Biochemist: The target is a DUF2533 domain-containing protein from Bacillaceae, with the sequence MSVHKEISKHSNKQNQLVQQFMILDEQREKAIDEAVQLCSAGKPFTTDHINQVTNEINVLARRGVVPQRKLVTTEMVEEYVARLK

The starting minibinder is SELDDVEAMANKTRRVIKGSEKAGEIKELIERIERVISLLRIKKKEYGEGAPIVEALIIILYALANQLLPELVAVINYDREKKHRGFQ

The two are predicted to dock like this:
Amino acid sequence: MSVHKEISKHSNKQNQLVQQFMILDEQREKAIDEAVQLCSAGKPFTTDHINQVTNEINVLARRGVVPQRKLVTTEMVEEYVARLK
Amino acid sequence: SELDDVEAMANKTRRVIKGSEKAGEIKELIERIERVISLLRIKKKEYGEGAPIVEALIIILYALANQLLPELVAVINYDREKKHRGFQ
């Protein structure tokens, strides 16, 4: 197997991990935006969806090249919304 | 193909970094990747896939692609932290 084929195989796996991360991280951002919107409106909300995606990102991060994300509590969302005022 | 995968990555990276404060640092790297892809396609047609110039360009391309990936992740992290203080 040639040197460039080994480099290509490694680069392909890393690219796939980063692409998966980008999709998940955007989904996490949208889930955060939804929770913030509900909280701002005084409506009931949870962070369950945010943390489901966060856990998926963190499984992916075990493979190395992508960062972890921290879990989000309802208190974190409330604190952020209070600062927007 | 592997070339198509790297090209798709570069295109997607351009969309992700649009509007980012750090976009300029990554844009030059993307432009270099795009130029190498263009040259590689030309040289493959001219000399064939196994030619020494084609092999050298493939090595250069993947070196640049490997450089791009951590920079892209760093830009995403930076932009996330600025948007949602405390959620990262």

All structures and binding outcomes here are computed predictions, not measurements.

What is the verdict on the binder substitution I76V: tighter, looser or the same?

Structural biologist: About the same, as predicted. In binder helix 3, I76 rests against target F21 and M22. The shorter valine keeps only M22, and binder K12 loses its own contact with that methionine. These losses seem tolerable, and the starting design remains the running best.

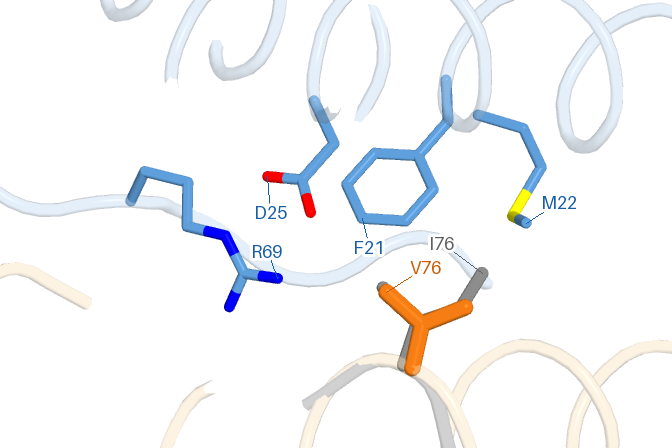
Binder I76V near target F21 and M22, with the old side chain gray, the new one orange and target residues blue. Each close-up shows one of several predicted models, with close polar atoms joined by dashes; the text follows the consensus of the predictions, so the two can differ.

Biochemist: Could I59P/Q88E cost the binder some of its grip?

Structural biologist: Yes, the predicted grip loosens greatly. Binder I59 in helix 3 lies against target H4, and Q88, ending the binder's tail, against target R69. The variant cannot be placed reliably, so its contacts are unknown. Proline may disrupt the helix, but neither substitution is tested alone.

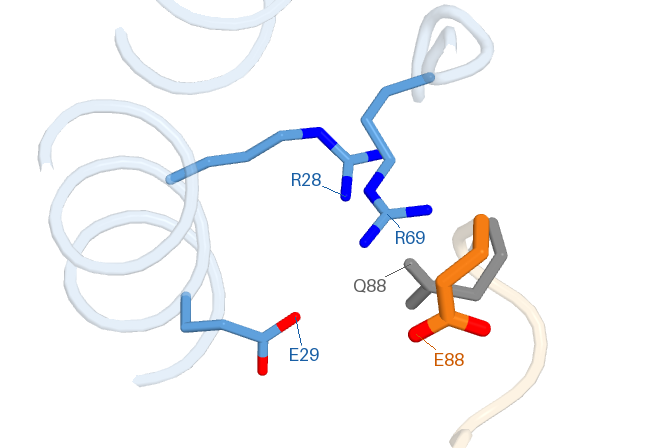
Binder Q88E beside target R28, E29 and R69.

Biochemist: Does R85P favour binding or disfavour it?

Structural biologist: It strongly favours predicted binding. In the binder's tail, R85 only grazes target Y80 and R83, whereas proline settles against Y80. Binder K83 and H84 also engage that tyrosine, and binder Q88 gains a backbone-to-backbone hydrogen bond with target K70, although binder R80 and K83 lose their salt bridges to target E29. Proline restricts the backbone and plausibly holds the tail in a shape that fits. This becomes the running best.

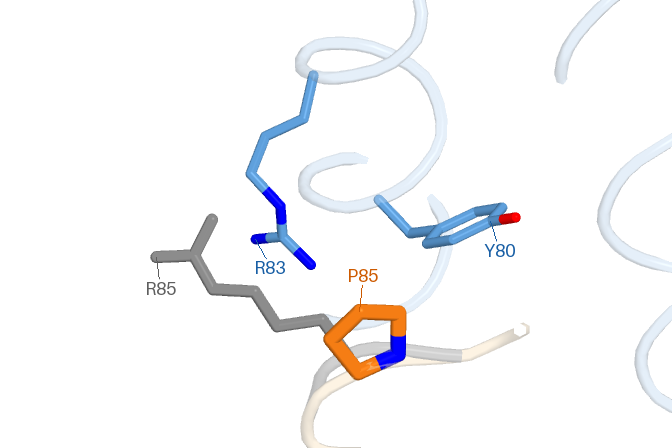
Binder R85P beside target Y80 and R83.

Biochemist: Is the N77D variant a better binder than the running best?

Structural biologist: No, they are predicted to be on par. In binder helix 3, a hydrogen bond to target R69 becomes a salt bridge. The cost of stripping water from the charges may offset their attraction. N77 stays.

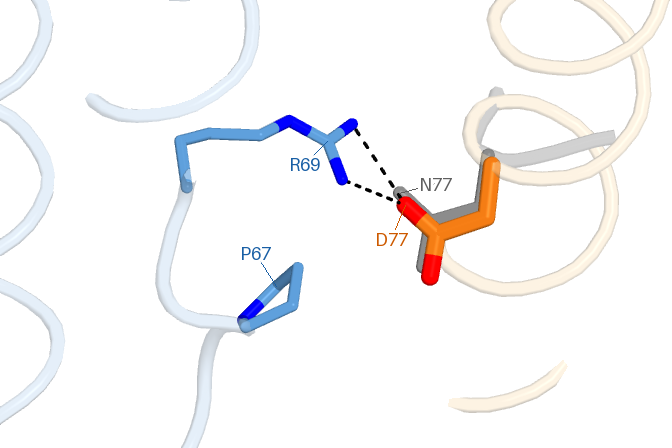
Binder N77D near target P67 and R69.

Biochemist: Give a verdict on K12Y/H84L: tighter, looser or the same?

Structural biologist: Looser, by prediction. In binder helix 1, K12 hydrogen-bonds to target Q19 and touches M22; tyrosine keeps M22 but trades Q19 for target D25 and E26. In the tail, leucine retains H84's contact with target I32 but loses target Y80 and the hydrogen bonds to E29 and D33. The binder also shifts, and its Y62 leaves target I7, S8 and S11. Either substitution could be responsible, and neither is kept.

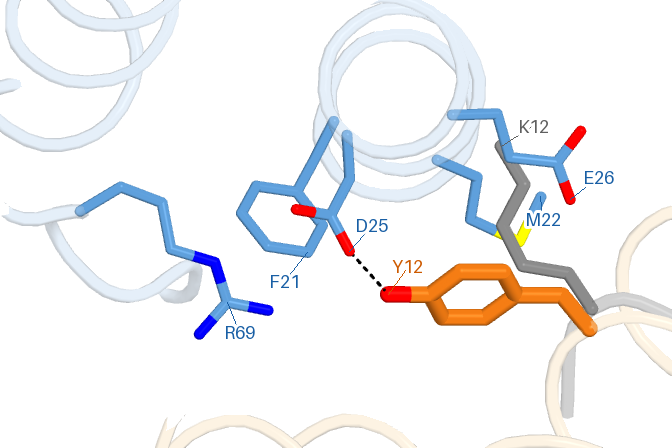
Binder K12Y near target M22, D25 and E26, with the old binder laid onto the new pose.

Biochemist: Could V73K/N77M weaken the binder's hold?

Structural biologist: Yes, the modelled hold is far weaker, with no trustworthy bound arrangement. In helix 3 of the running best, V73 meets target V18 and P67, and N77 hydrogen-bonds to target R69. Lysine would bring a charge to a nonpolar patch, a likely problem, though methionine would also give up that hydrogen bond.

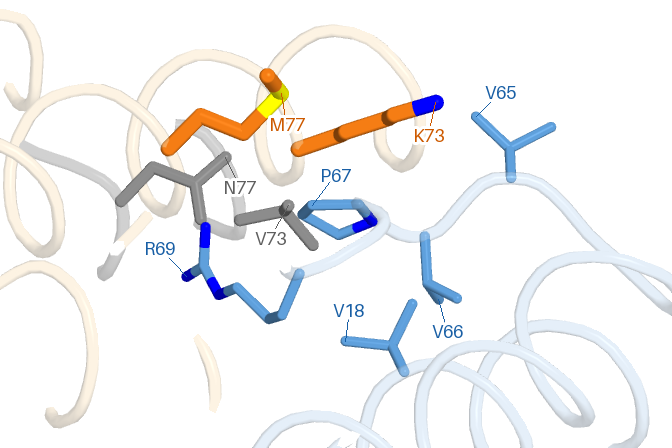
Binder V73K/N77M near target V18, P67 and R69.

Biochemist: Does L72Q/H84R help binding or hinder it?

Structural biologist: It hinders predicted binding severely. Binder L72 in helix 3 covers target M22; glutamine instead hydrogen-bonds to target Q14 and touches V65, while binder K12 and I76 also lose M22. Arginine at binder position 84 keeps histidine's partners and forms salt bridges with target E29 and D33. Uncovering the methionine seems the likelier cause, but the pair leaves that open.

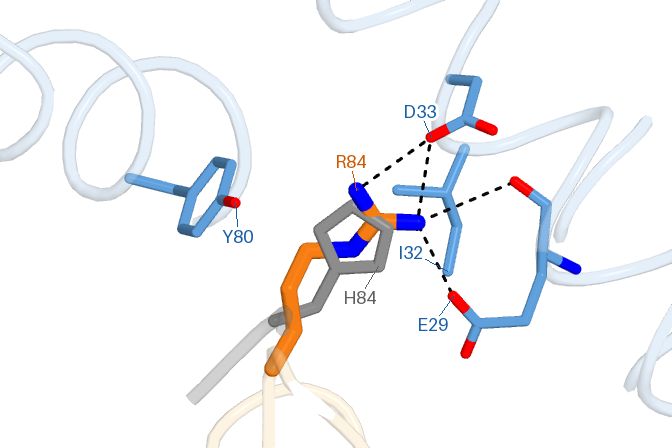
Binder H84R among target E29, I32, D33 and Y80.

Biochemist: Would K12R/V73R bind better than the running best?

Structural biologist: No, it is predicted to be much poorer, and its placement is uncertain. Arginine preserves the charge of binder K12, which meets target Q19 and M22, but at binder position 73 it puts a long, charged side chain where valine fits target V18 and P67. Both variants with a charge there fare badly, suggesting a nonpolar preference, although each carries a second substitution.

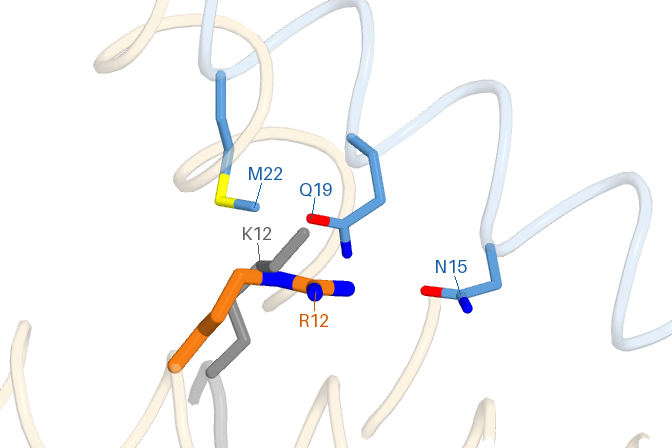
Binder K12R near target N15, Q19 and M22, with the variant laid onto the earlier design's pose.

Biochemist: Is binding tighter, looser or the same with K83R?

Structural biologist: Much the same, as computed. At the end of binder helix 3, both residues form a salt bridge with target D33 and a backbone hydrogen bond to target Y80. Arginine adds a bridge to target E29 without evident benefit, so K83 stays.

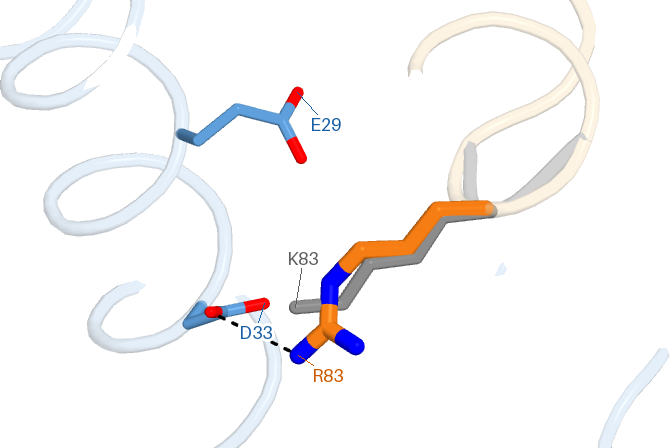
Binder K83R beside target E29 and D33.

Biochemist: Could M9R cost the binder some grip?

Structural biologist: No, the predicted grip tightens greatly. In binder helix 1, M9 simply leans on target N15. Arginine keeps that contact and adds hydrogen bonds to target S11 and N12, so its long reach and polar tip appear to suit this polar stretch. Meanwhile binder V16 takes over from K12 in touching target M22. M9R joins R85P in the running best.

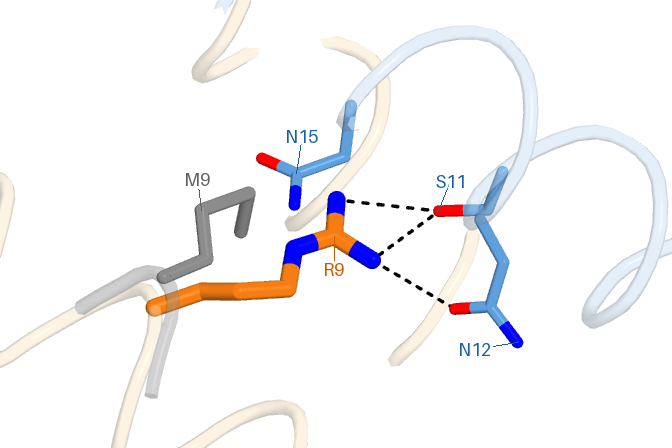
Binder M9R beside target S11, N12 and N15.

Biochemist: Does K12V favour binding or disfavour it?

Structural biologist: It disfavours it in the predictions. Binder K12 lies along target Q19 and hydrogen-bonds to it, while valine scarcely reaches target Q19 or M22. Binder R9 gains some packing against target S11, apparently too little to replace lysine's length and polar end.

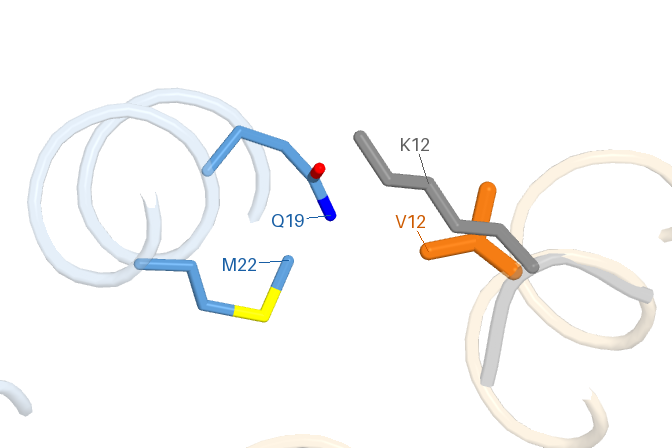
Binder K12V near target Q19 and M22.

Biochemist: Is the L69V/L72K version a better binder than the running best?

Structural biologist: No, it is expected to be far poorer, and no dependable complex emerges. In mid-helix 3, binder L69 nestles among target Q14, N15 and V18, and binder L72 meets target M22. Shortening one leucine and replacing the other with a charge probably spoils this central packing, though their shares cannot be separated.

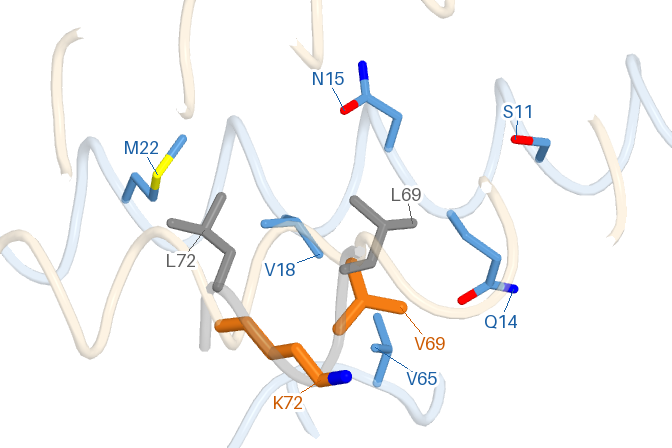
Binder L69V/L72K near target Q14, N15, V18 and M22, with the variant laid onto the earlier design's pose.

Biochemist: What is the verdict on Y62S: tighter, looser or the same?

Structural biologist: Far looser, as modelled. The ring of binder Y62 in helix 3 spans target I7, S8 and S11, a surface serine hardly reaches. Binder R9 also loses its hydrogen bond to target S11 and its contact with N15, and binder K12 its bond to target Q19. New contacts from binder K27 to target M22 and binder R41 to target S8 do not compensate. The ring's bulk may help seat the neighbouring helix too.

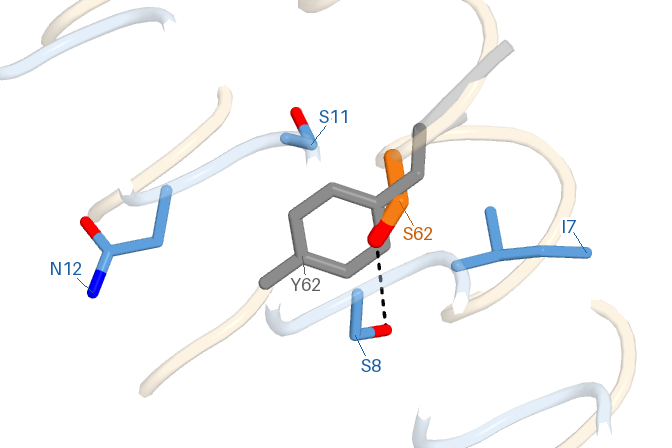
Binder Y62S beside target I7, S8 and S11.

Biochemist: Could L69Q loosen the binder's grip?

Structural biologist: Yes, the predicted grip loosens sharply. Glutamine still touches target Q14 and V18 and now hydrogen-bonds to N15, so local contacts alone do not explain it. Binder R9 and K12, however, suffer the same losses as with Y62S. Burying an amide in place of leucine may be costly and may disturb how helix 1 sits.

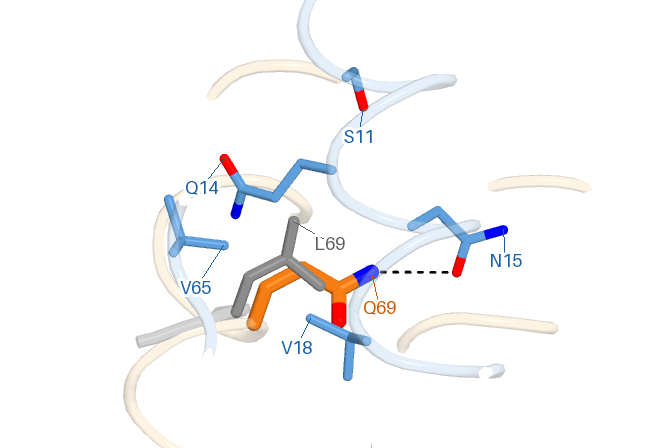
Binder L69Q among target Q14, N15 and V18.

Biochemist: Does I58T work for binding or against it?

Structural biologist: Neither, it seems from the prediction. In binder helix 3, both isoleucine and threonine touch target H4, and farther along binder N77 picks up target P67. A smaller, more polar residue appears acceptable here, but it is not carried forward.

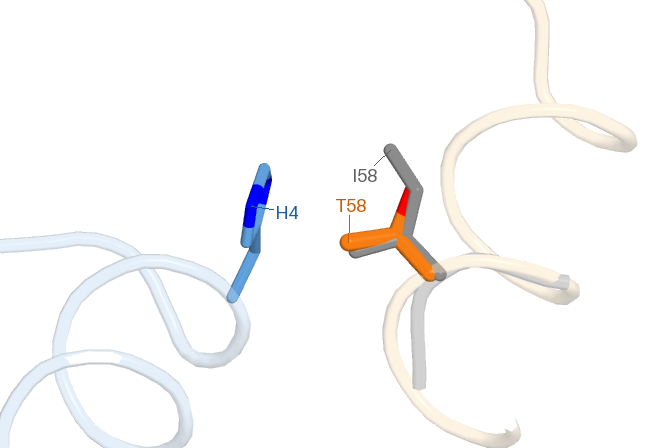
Binder I58T beside target H4.

Biochemist: Does I26A/I58L make a better binder than the running best?

Structural biologist: Yes, it is predicted to be better. Position 26 in binder helix 2 has no persistent target contact before or after, and L58 meets target H4 as isoleucine does. Binder I59 gains target V3, while binder Y62 gains target H4 and lets go of S11. A subtle repacking may explain the benefit, but neither substitution can take sole credit. Both enter the running best.

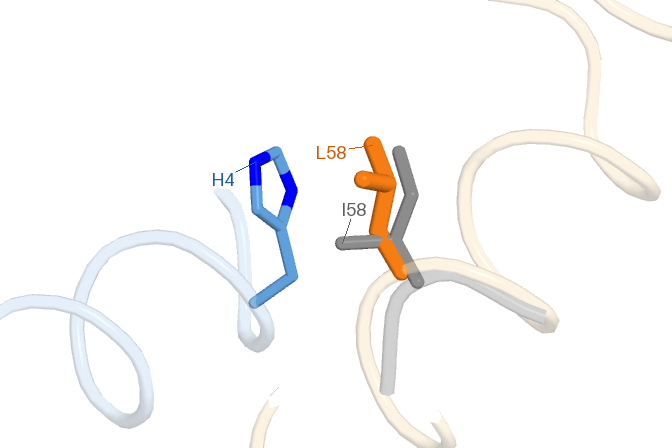
Binder I58L beside target H4.

Biochemist: Tighter, looser or the same for N77W?

Structural biologist: About the same in predicted binding. Tryptophan gives up the hydrogen bond to target R69 and merely brushes it. Binder Y62 loses target H4, while binder R80 no longer sits near the like-charged target R69. These effects may cancel, or the hydrogen bond may matter little. N77 stays.

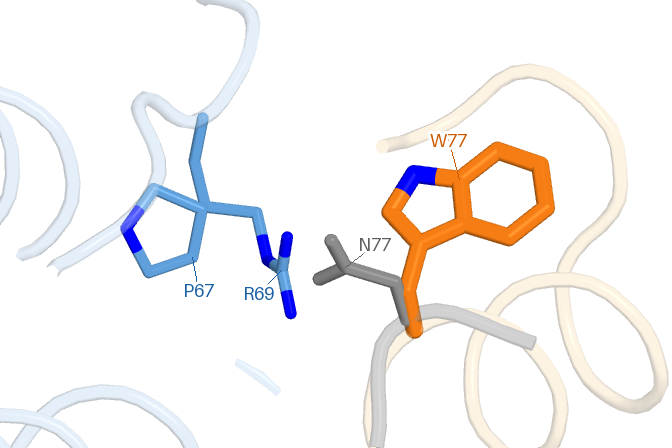
Binder N77W near target P67 and R69.

Biochemist: Could L58R/Y62R cost the binder some of its hold?

Structural biologist: Yes, the computed hold weakens greatly. Binder position 58 loses target H4, and position 62 goes from lying across target H4, I7 and S8 to skimming H4 and S8. Hydrogen bonds from binder E2 to target H4 and binder R9 to target S11 and N12 also disappear. As with Y62S, losing the ring may be to blame, though the arginine at 58 could contribute.

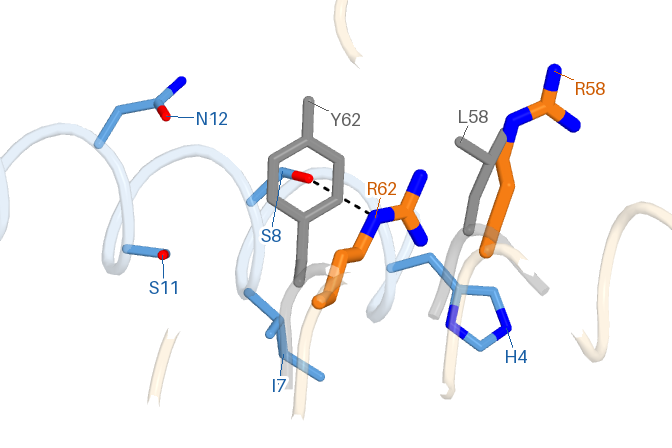
Binder L58R/Y62R near target H4, I7 and S8.

Biochemist: Does Q88W favour binding or disfavour it?

Structural biologist: It disfavours predicted binding. Binder Q88 pairs its backbone with that of target K70; tryptophan leans on target R69 instead, and binder V73 loses target V18. The bulky ring may draw the tail out of its backbone pairing, and Q88 stays.

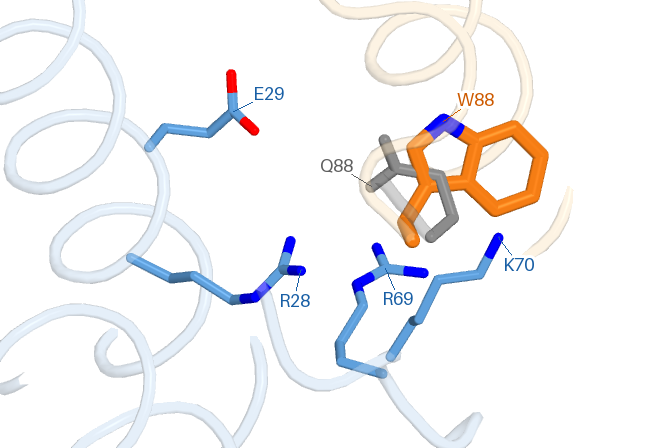
Binder Q88W near target R69 and K70.

Biochemist: Which design is best overall?

Structural biologist: The one carrying M9R/I26A/I58L/R85P, predicted to bind far better than the start, with a confidently modelled interface. Its sequence is SELDDVEARANKTRRVIKGSEKAGEAKELIERIERVISLLRIKKKEYGEGAPIVEALLIILYALANQLLPELVAVINYDREKKHPGFQ

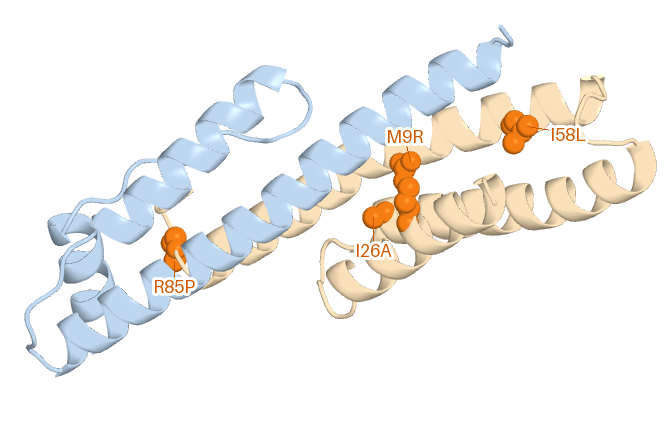
The whole final complex, with the target pale blue, the binder pale orange and side chains that differ from the start as orange spheres.

Biochemist: What does this target want from a binder?

Structural biologist: The predictions favour a largely nonpolar face on binder helix 3: a bulky ring at 62 against target H4, I7 and S8, and leucine at 69 against target Q14, N15 and V18. Paired substitutions suggest, less firmly, keeping binder I59, L72 and V73 hydrophobic, the last two for target M22, V18 and P67.

On binder helix 1, they favour long hydrogen-bond donors: arginine at 9 for target S11 and N12, and lysine at 12 for target Q19. In the tail, they favour proline at 85 against target Y80, with binder Q88 free to pair its backbone with target K70. Binder H84 reaches target E29 and D33, and binder F87 sits among target I32, V72, M76, V77 and Y80, though no variant tests that phenylalanine.

Binder positions 58, 76, 77 and 83 tolerate some change, and leucine at 58 is favoured in combination with alanine at 26. The predictions argue against a small residue at 62, a polar one at 69, a short one at 12 and tryptophan at 88, and probably against proline at 59 or charges at 72 and 73. Extra salt bridges from 77 or 83 bring no predicted gain.